The target is the repressor phrH2 from Halobacteria, or possibly one domain of it.

Target sequence: MTTPALPMVVRRMGTWMETLDERILEHLADEGWATARTMARCPGFETSESRLAERCHVLAHADLIAPLMDCRRADVWELTGRGVRYLRGEVDAESIRPLPKVRPSGAVRPLQW

Starting minibinder, 75 residues: SPLSEEMTSRVGRILHDGKLEIGTDPKTGKLEIKNTSDEELDVEKLNKYLSKYSPERARRILEAMEYLYAEELEN

Here is the predicted structure of the unmutated complex.
């Protein structure tokens, strides 16, 4: 047990983000790197590897995480500098939305992205 | 440039077997890598690849390589 979460920091979440995204970013800050599989095996991540992989790709598109190394067998993730700054409350994540391309005009926003 | 998948796997295997010694040069802070296994490993190429990273990040990359090899053994 090394460093506790930043208890006095108010993060500026984007509407595109989920609670799981916060857990992934915090995990990377604590461990240095992870894969969707390593996180899926952690007791604190009560979700599937496939769900974690999906959220990791969303976070990567937003430049909050990036590949630590080239590997064709698995994506190995680390925090970017922007990811670190986001956790410190220094980044407004809404300004960097990794949303898919615009929906057909007038459509209700997809809930499941 | 990236290391080949074969070299990445070999590094991971040698690390997993406890046969890749990782130290820090106290004067430069750079990683020093020594292969004590019977397997051939191009340590100069590995060092060149890792030299573009900080020693801390290079250690994390090596740790990830070892994990990826260990993951293969489970399957």
């Amino acid at each position: 047990m090394t460093t506790p979460a930043l208890p006095m920091v108010v993060r500026r979440m984007g509407t595109w983000m989920e609670t799981l995204d916060e857990r992934i970013l915090e995990h990377l800050a604590d461990e240095g790197w992870a894969t969707a599989r390593t996180m899926a095996r952690c007791p604190g991540f009560e979700t599937s590897e496939s769900r974690l992989a999906e959220r990791c790709h969303v976070l990567a598109h937003a430049d909050l995480i990036a590949p630590l190394m080239d590997c064709r067998r698995a994506d190995v993730w680390e925090l970017t500098g922007r990811g670190v700054r986001y956790l410190r409350g220094e980044v407004d994540a809404e300004s960097i939305r990794p949303l898919p391309k615009v929906r057909p005009s007038g459509a209700v926003r997809p809930l499941q992205w | 440039s990236p290391l080949s998948e074969e070299m990445t796997s070999r590094v991971g295997r040698i690390l997993h077997d406890g046969k890749l010694e990782i130290g820090t040069d106290p004067k430069t802070g750079k990683l020093e890598i020594k292969n004590t296994s019977d397997e051939e490993l191009d340590v100069e190429k590995l060092n060149k690849y890792l030299s573009k990273y900080s020693p801390e990040r290079a250690r994390r990359i090596l740790e990830a390589m070892e994990y990826l090899y260990a993951e293969e053994l489970e399957n």

The site consisted largely of loops, where target Trp33, Leu68 and Met69 offered nonpolar surface alongside basic Arg37, Arg41, Arg72 and Arg73 and acidic Asp70 and Glu78. The binder met it mainly with its third helix. All structures and binding effects described here were predicted by computation, not measured. Each candidate was made from the best design so far, and its replacements were carried forward only if it scored above that design.

## Candidate 1

The binder received Pro2→Glu in its opening loop and Thr8→Ile in helix 1. Pro2 had rested against target Asp70, while Thr8 had grazed target Met69 and Arg73. The pair was predicted to be tolerated, with no real change, and was not kept. Ile8 packed against target Met69, but Glu2 put a negative charge near Asp70, so the effects may have cancelled.

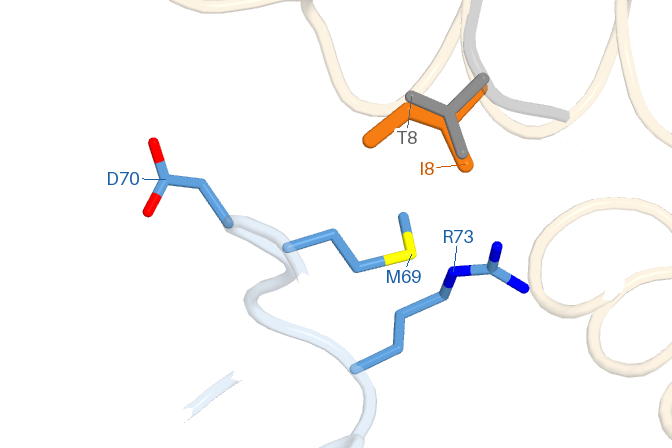
Thr8→Ile is shown with target Met69, Asp70 and Arg73, the old side chain gray, the new one orange and the target's residues blue. These views use one predicted model apiece and draw its polar contacts as dashes; some don't hold up in repeat predictions, and the text doesn't count them.

## Candidate 2

Arg57→Tyr and Tyr67→Asp both altered helix 3. The arginine had touched target Leu68 and formed a salt bridge with Glu78; the tyrosine had lain against target Trp33 and Thr38. By the model, this candidate was far less likely to bind. It could not be placed reliably on the target, perhaps because a charge pair and aromatic packing disappeared together.

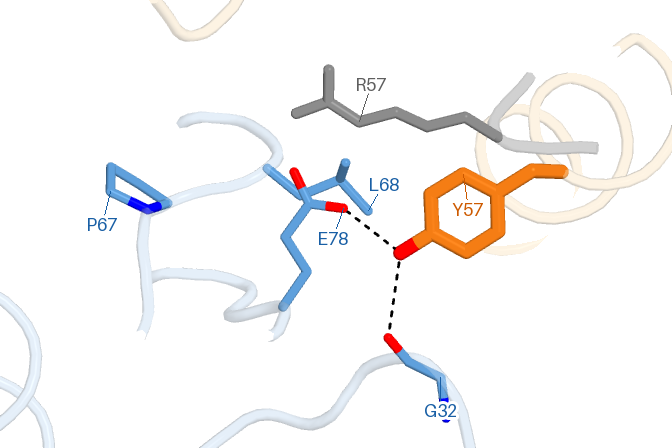
Arg57→Tyr appears with target Gly32, Pro67, Leu68 and Glu78.

## Candidate 3

Arg10→Ile changed a helix 1 residue with no lasting target contact, and Tyr67→Phe removed the hydroxyl from the ring against target Trp33 and Thr38. The result was a predicted loss. Phe67 kept that packing, but binder Glu63 lost its hydrogen bond to Trp33. New contacts elsewhere, including a salt bridge from binder Arg60 to target Glu78, apparently did not compensate.

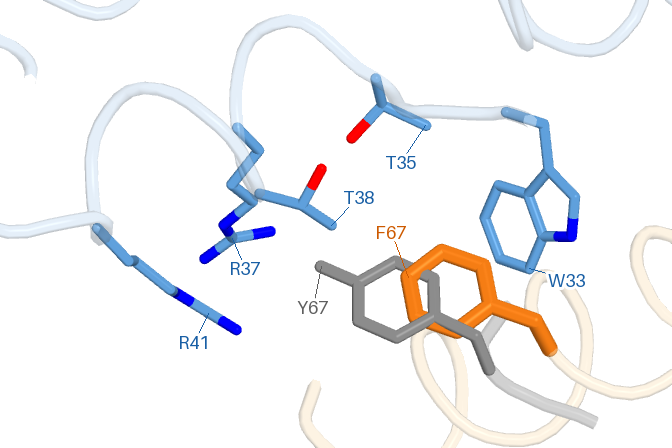
Tyr67→Phe is drawn with target Trp33, Thr35, Arg37, Thr38 and Arg41.

## Candidate 4

Arg10→Ile was next paired with Ile14→Phe, also in helix 1. Neither original residue had steadily touched the target. This candidate scored above the starting design, and both replacements were carried forward. The new side chains made no steady target contact either, so the contacts do not explain the gain.

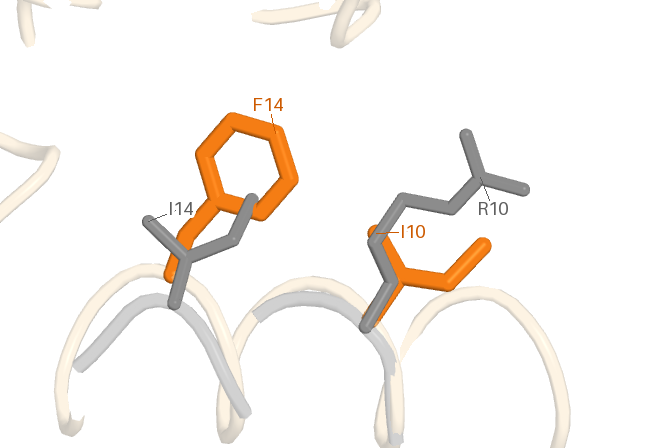
Arg10→Ile and Ile14→Phe are shown, with no target residue near enough to draw.

## Candidate 5

Glu5→Ser in helix 1 came with Glu74→Gly at the end of helix 3. Glu5 had lain against target Arg72 and hydrogen-bonded to its backbone, while Glu74 had no consistent partner in this design. The combination was predicted to be damaging. Ser5 only brushed Arg72, and binder Pro2, Arg57 and Arg60 lost contacts too. Serine may be too short, and glycine may have loosened the helix end.

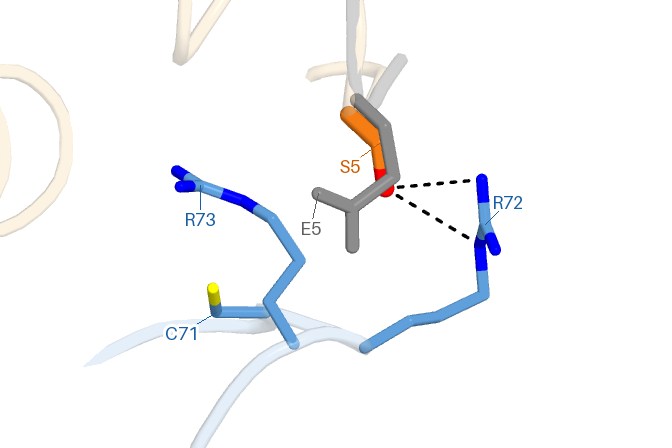
Glu5→Ser appears beside target Cys71, Arg72 and Arg73.

## Candidate 6

This candidate combined Pro2→Ser, Asn35→Asp and Arg60→His. Pro2 had contacted target Asp70, the loop residue Asn35 had no regular target partner, and Arg60 in helix 3 had leaned on target Gly32 and Leu68. The set brought a predicted gain and was kept. His60 lay against target Gly32 and Trp33, Ser2 skimmed Asp70, and Asp35 stayed out of contact. A compact ring may suit the surface beside Trp33, though no replacement was tested alone.

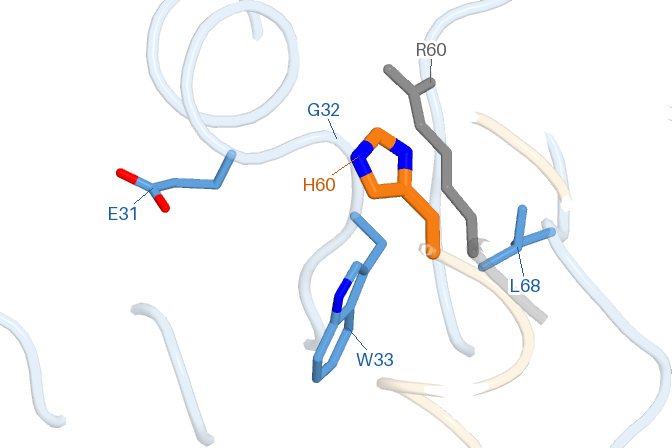
Arg60→His is shown with target Glu31, Gly32, Trp33 and Leu68.

## Candidate 7

Arg57→Lys and Ile61→Met lay a turn apart on helix 3. In the best design so far, Arg57 had paired with target Glu78 and Ile61 had touched target Leu68. The change was predicted to be advantageous, and both replacements were retained. Lys57 preserved the salt bridge and packed against target Leu68 and Glu78, while Met61 reached target Leu68 and Met69. Binder Ser2 and His60 also gained packing, although binder Leu68 drew away from Met69. Flexible, unbranched side chains may have fitted this patch more closely.

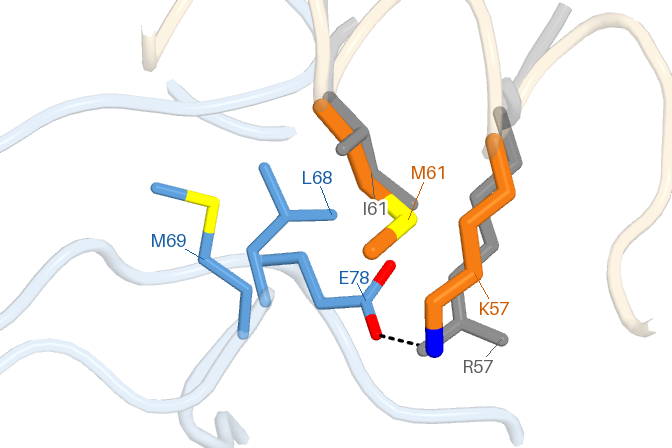
Arg57→Lys and Ile61→Met appear with target Leu68, Met69 and Glu78.

## Candidate 8

Glu5→Ser returned, now with Glu71→Trp in helix 3. Glu5 had held the backbone of target Arg72, and Glu71 had formed salt bridges with target Arg37 and Arg41. The predicted loss was large. Trp71 rested on Arg37 but offered no countercharge, and Ser5 scarcely reached Arg72. The missing polar interactions probably outweighed the added packing.

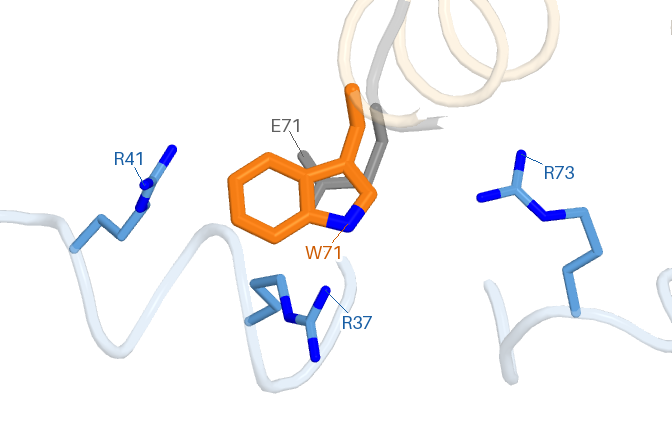
Glu71→Trp is drawn with target Arg37, Arg41 and Arg73.

## Candidate 9

Ser2→Pro and His60→Arg restored two starting residues. Ser2 had been hydrogen-bonded to target Asp70, and His60 had nestled against target Gly32, Trp33 and Leu68. The candidate scored below the best design so far. Proline, lacking a hydroxyl, only grazed Asp70, and Arg60 kept Gly32 and Trp33 but missed target Leu68. Either difference could have mattered.

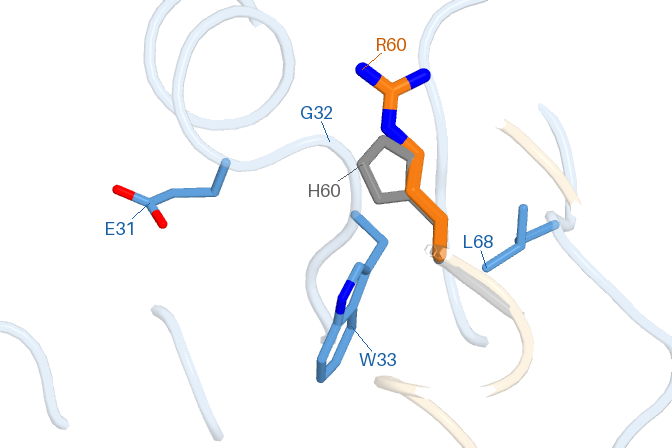
His60→Arg appears with target Glu31, Gly32, Trp33 and Leu68.

## Candidate 10

Met61→Val changed the residue spanning target Leu68 and Met69, and Glu71→Gln changed the partner of target Arg37 and Arg41. The model found this binder less likely to bind. Val61 reached only target Leu68, and neutral Gln71 hydrogen-bonded to Arg37 in place of the salt bridges. Shorter reach and lost charge were both plausible causes.

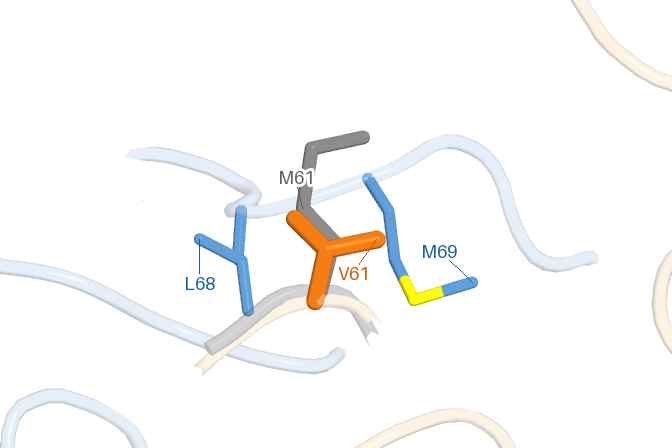
Met61→Val is shown beside target Leu68 and Met69.

## Candidate 11

Helix 3 received Leu68→His, Glu71→Arg and Glu74→Gln. Binder Leu68 had lightly touched target Met69, Cys71, Arg73, Ala74 and Val76. Glu71 had bridged target Arg37 and Arg41, and Glu74 had brushed Arg41. Together the replacements were predicted to be highly damaging. His68 met target Val76, Gln74 had no steady partner, and binder Ala64 lost its packing against target Trp33. Arg71 brought positive charge close to Arg37, making repulsion a likely contributor.

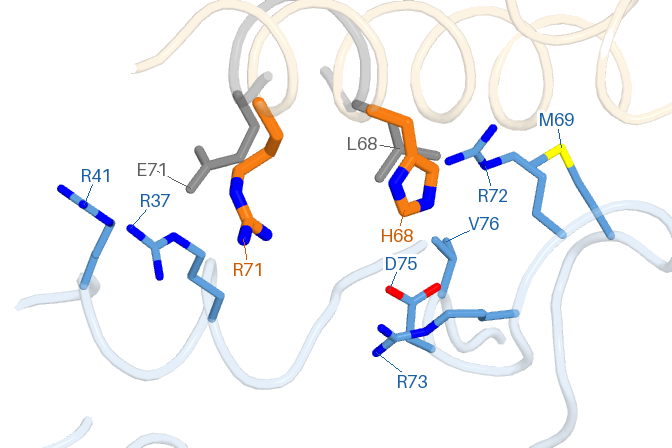
Leu68→His and Glu71→Arg appear with target residues including Arg37, Arg41, Met69 and Val76.

## Candidate 12

Lys57→Asn, Tyr67→Phe and Leu68→Trp were tried together. Lys57 had paired with target Glu78, Tyr67 had covered target Trp33 and Thr38, and binder Leu68 had skimmed the target loop from Met69 to Val76. This candidate scored far below the best design so far. No dependable bound arrangement emerged, so lost charge pairing and crowding by tryptophan remained only possible explanations.

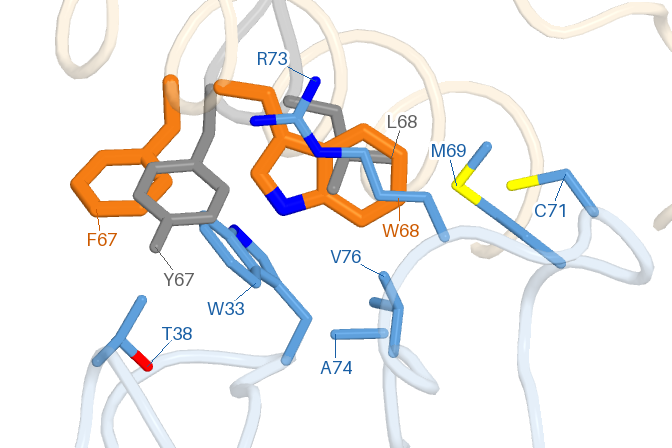
Leu68→Trp and Tyr67→Phe are drawn with target residues including Trp33, Thr38, Met69 and Val76.

## Candidate 13

Met61→His accompanied Glu63→Met in helix 3. Met61 had lain across target Leu68 and Met69, while Glu63 had both touched and hydrogen-bonded to target Trp33. A predicted loss followed. Both new residues kept those packing partners, but the hydrogen bond vanished, and binder Ser2 and His60 lost some packing. The missing bond, or polar histidine on a nonpolar patch, may have been responsible.

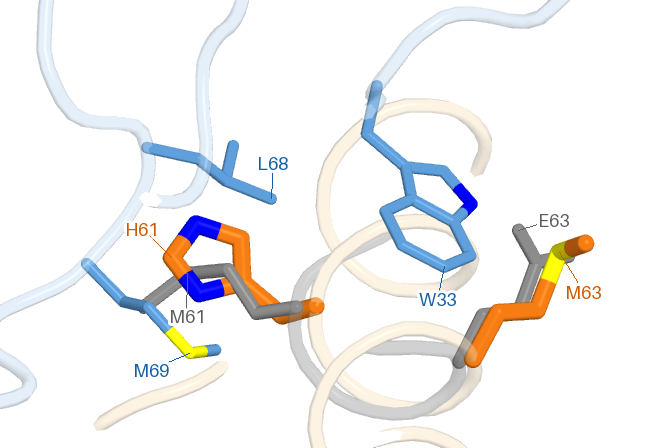
Met61→His and Glu63→Met are shown with target Trp33, Leu68 and Met69.

## Candidate 14

In helix 3, Ala64→Lys replaced a methyl group set against target Trp33, and Glu72→Trp replaced the salt-bridge partner of target Arg73. Binding became much less likely, by the model, and the binder's position was uncertain. Lysine may not have fitted the space alanine occupied, and tryptophan could not supply the lost charge.

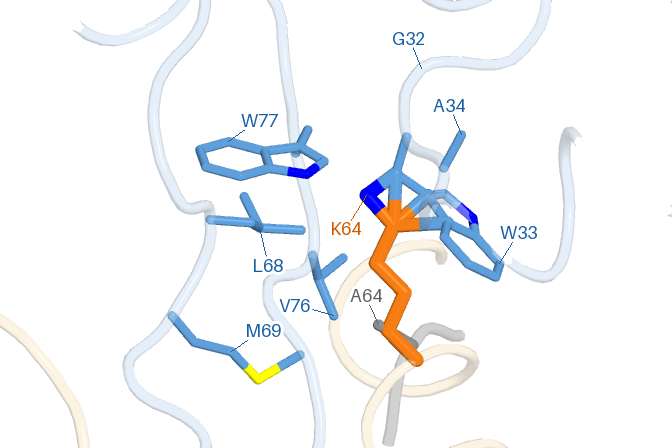
Ala64→Lys appears among target residues including Trp33, Leu68, Met69 and Val76.

## Candidate 15

Thr8→Ile was combined with His60→Arg. Thr8 had made glancing contact with target Met69 and Arg73, and His60 had met target Gly32, Trp33 and Leu68. The candidate scored about level with the best design so far and was not adopted. Ile8 brushed target Asp70 and Arg73, Arg60 retained Gly32 and Trp33, and binder Glu5 gained contact with target Cys71. Any cost of arginine at position 60 therefore seemed small or open to compensation.

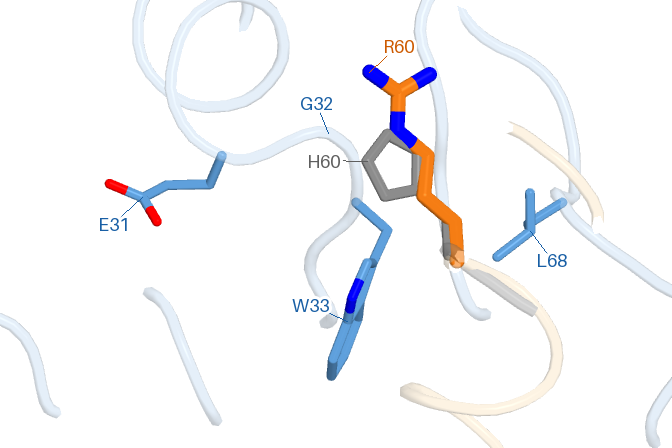
His60→Arg is drawn beside target Glu31, Gly32, Trp33 and Leu68.

## Candidate 16

His60→Ser shortened the residue against target Gly32, Trp33 and Leu68, while Glu71→Tyr replaced the acid facing target Arg37 and Arg41. The pair produced a large predicted loss. Ser60 touched only target Leu68. Tyr71 packed against Arg37 and hydrogen-bonded to it, but this was probably a poor substitute for the salt bridges.

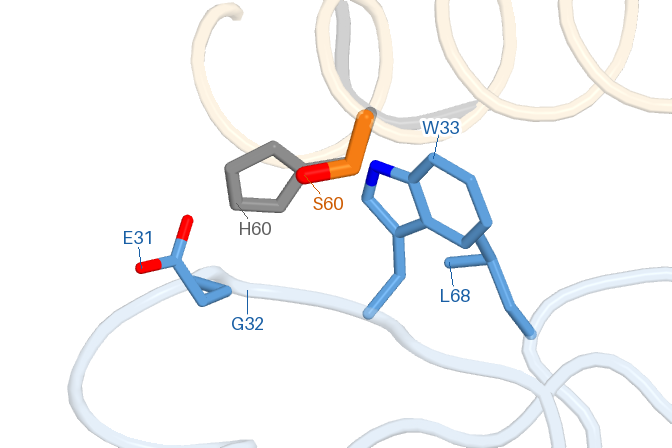
His60→Ser is shown with target Glu31, Gly32, Trp33 and Leu68.

## Candidate 17

Tyr67→Ser was paired with Glu71→Tyr, changing the ring on target Trp33 and Thr38 and the acid beside target Arg37 and Arg41. This was predicted to be severely damaging. The modelled complex was too uncertain to reveal new contacts, but removing aromatic packing and charge pairing on neighboring helical turns was a plausible cause.

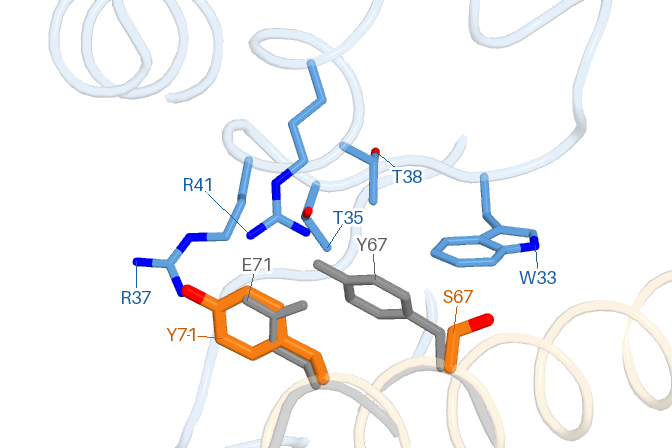
Glu71→Tyr and Tyr67→Ser are overlaid on the earlier design's pose, with target Trp33, Thr35, Arg37, Thr38 and Arg41.

## Candidate 18

Ser9→Thr in helix 1 joined His60→Arg and Tyr67→Phe. Ser9 had just reached target Arg73, His60 had contacted target Gly32, Trp33 and Leu68, and Tyr67 had rested on target Trp33 and Thr38. The combination scored far below the best design so far. Yet those contacts all persisted, and Arg60 added a salt bridge to target Glu78, leaving the loss unexplained.

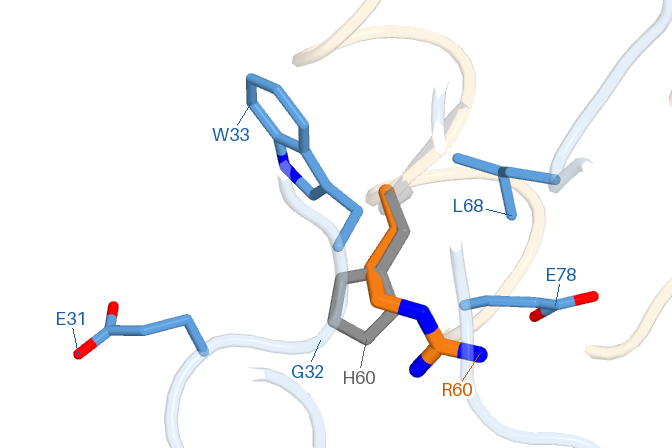
His60→Arg appears with target Glu31, Gly32, Trp33, Leu68 and Glu78.

## The design and its lessons

Candidate 7 was the best overall and, by the model, far more likely to bind than the start. It carried Pro2→Ser, Arg10→Ile, Ile14→Phe, Asn35→Asp, Arg57→Lys, Arg60→His and Ile61→Met, and its interface was predicted with confidence.

Final sequence: SSLSEEMTSIVGRFLHDGKLEIGTDPKTGKLEIKDTSDEELDVEKLNKYLSKYSPEKARHMLEAMEYLYAEELEN

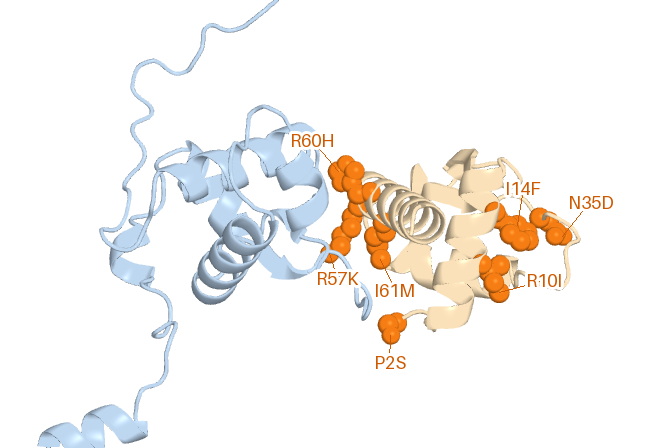
The whole final complex is shown with the target pale blue, the binder pale orange and the side chains that differ from the start as orange spheres.

Because replacements came in groups, preferences at single positions remained inferences. The predictions favored a third helix that covered the target's nonpolar patch. Binder His60, small Ala64 and aromatic Tyr67 gathered around target Trp33, with binder Glu63 supplying a hydrogen bond. Flexible binder Met61 spanned target Leu68 and Met69, and binder Met65 also met the latter.

Around that patch, the predictions favored complementary charges: binder Lys57 for target Glu78, binder Glu72 for target Arg73, and especially binder Glu71 for target Arg37 and Arg41. Binder Ser2 and Glu5 added hydrogen bonds to target Asp70 and the Arg72 backbone, respectively, while binder Ile10 and Phe14 were favored as a pair without steady target contact.

The changes to avoid, by the model, were a neutral or positive residue at binder position 71, shortening Glu5 to serine, and replacing Tyr67, even with phenylalanine, since every candidate carrying one showed a predicted loss. On thinner evidence, the predictions also favored keeping binder position 57 positive, position 61 long and nonpolar, and position 64 small.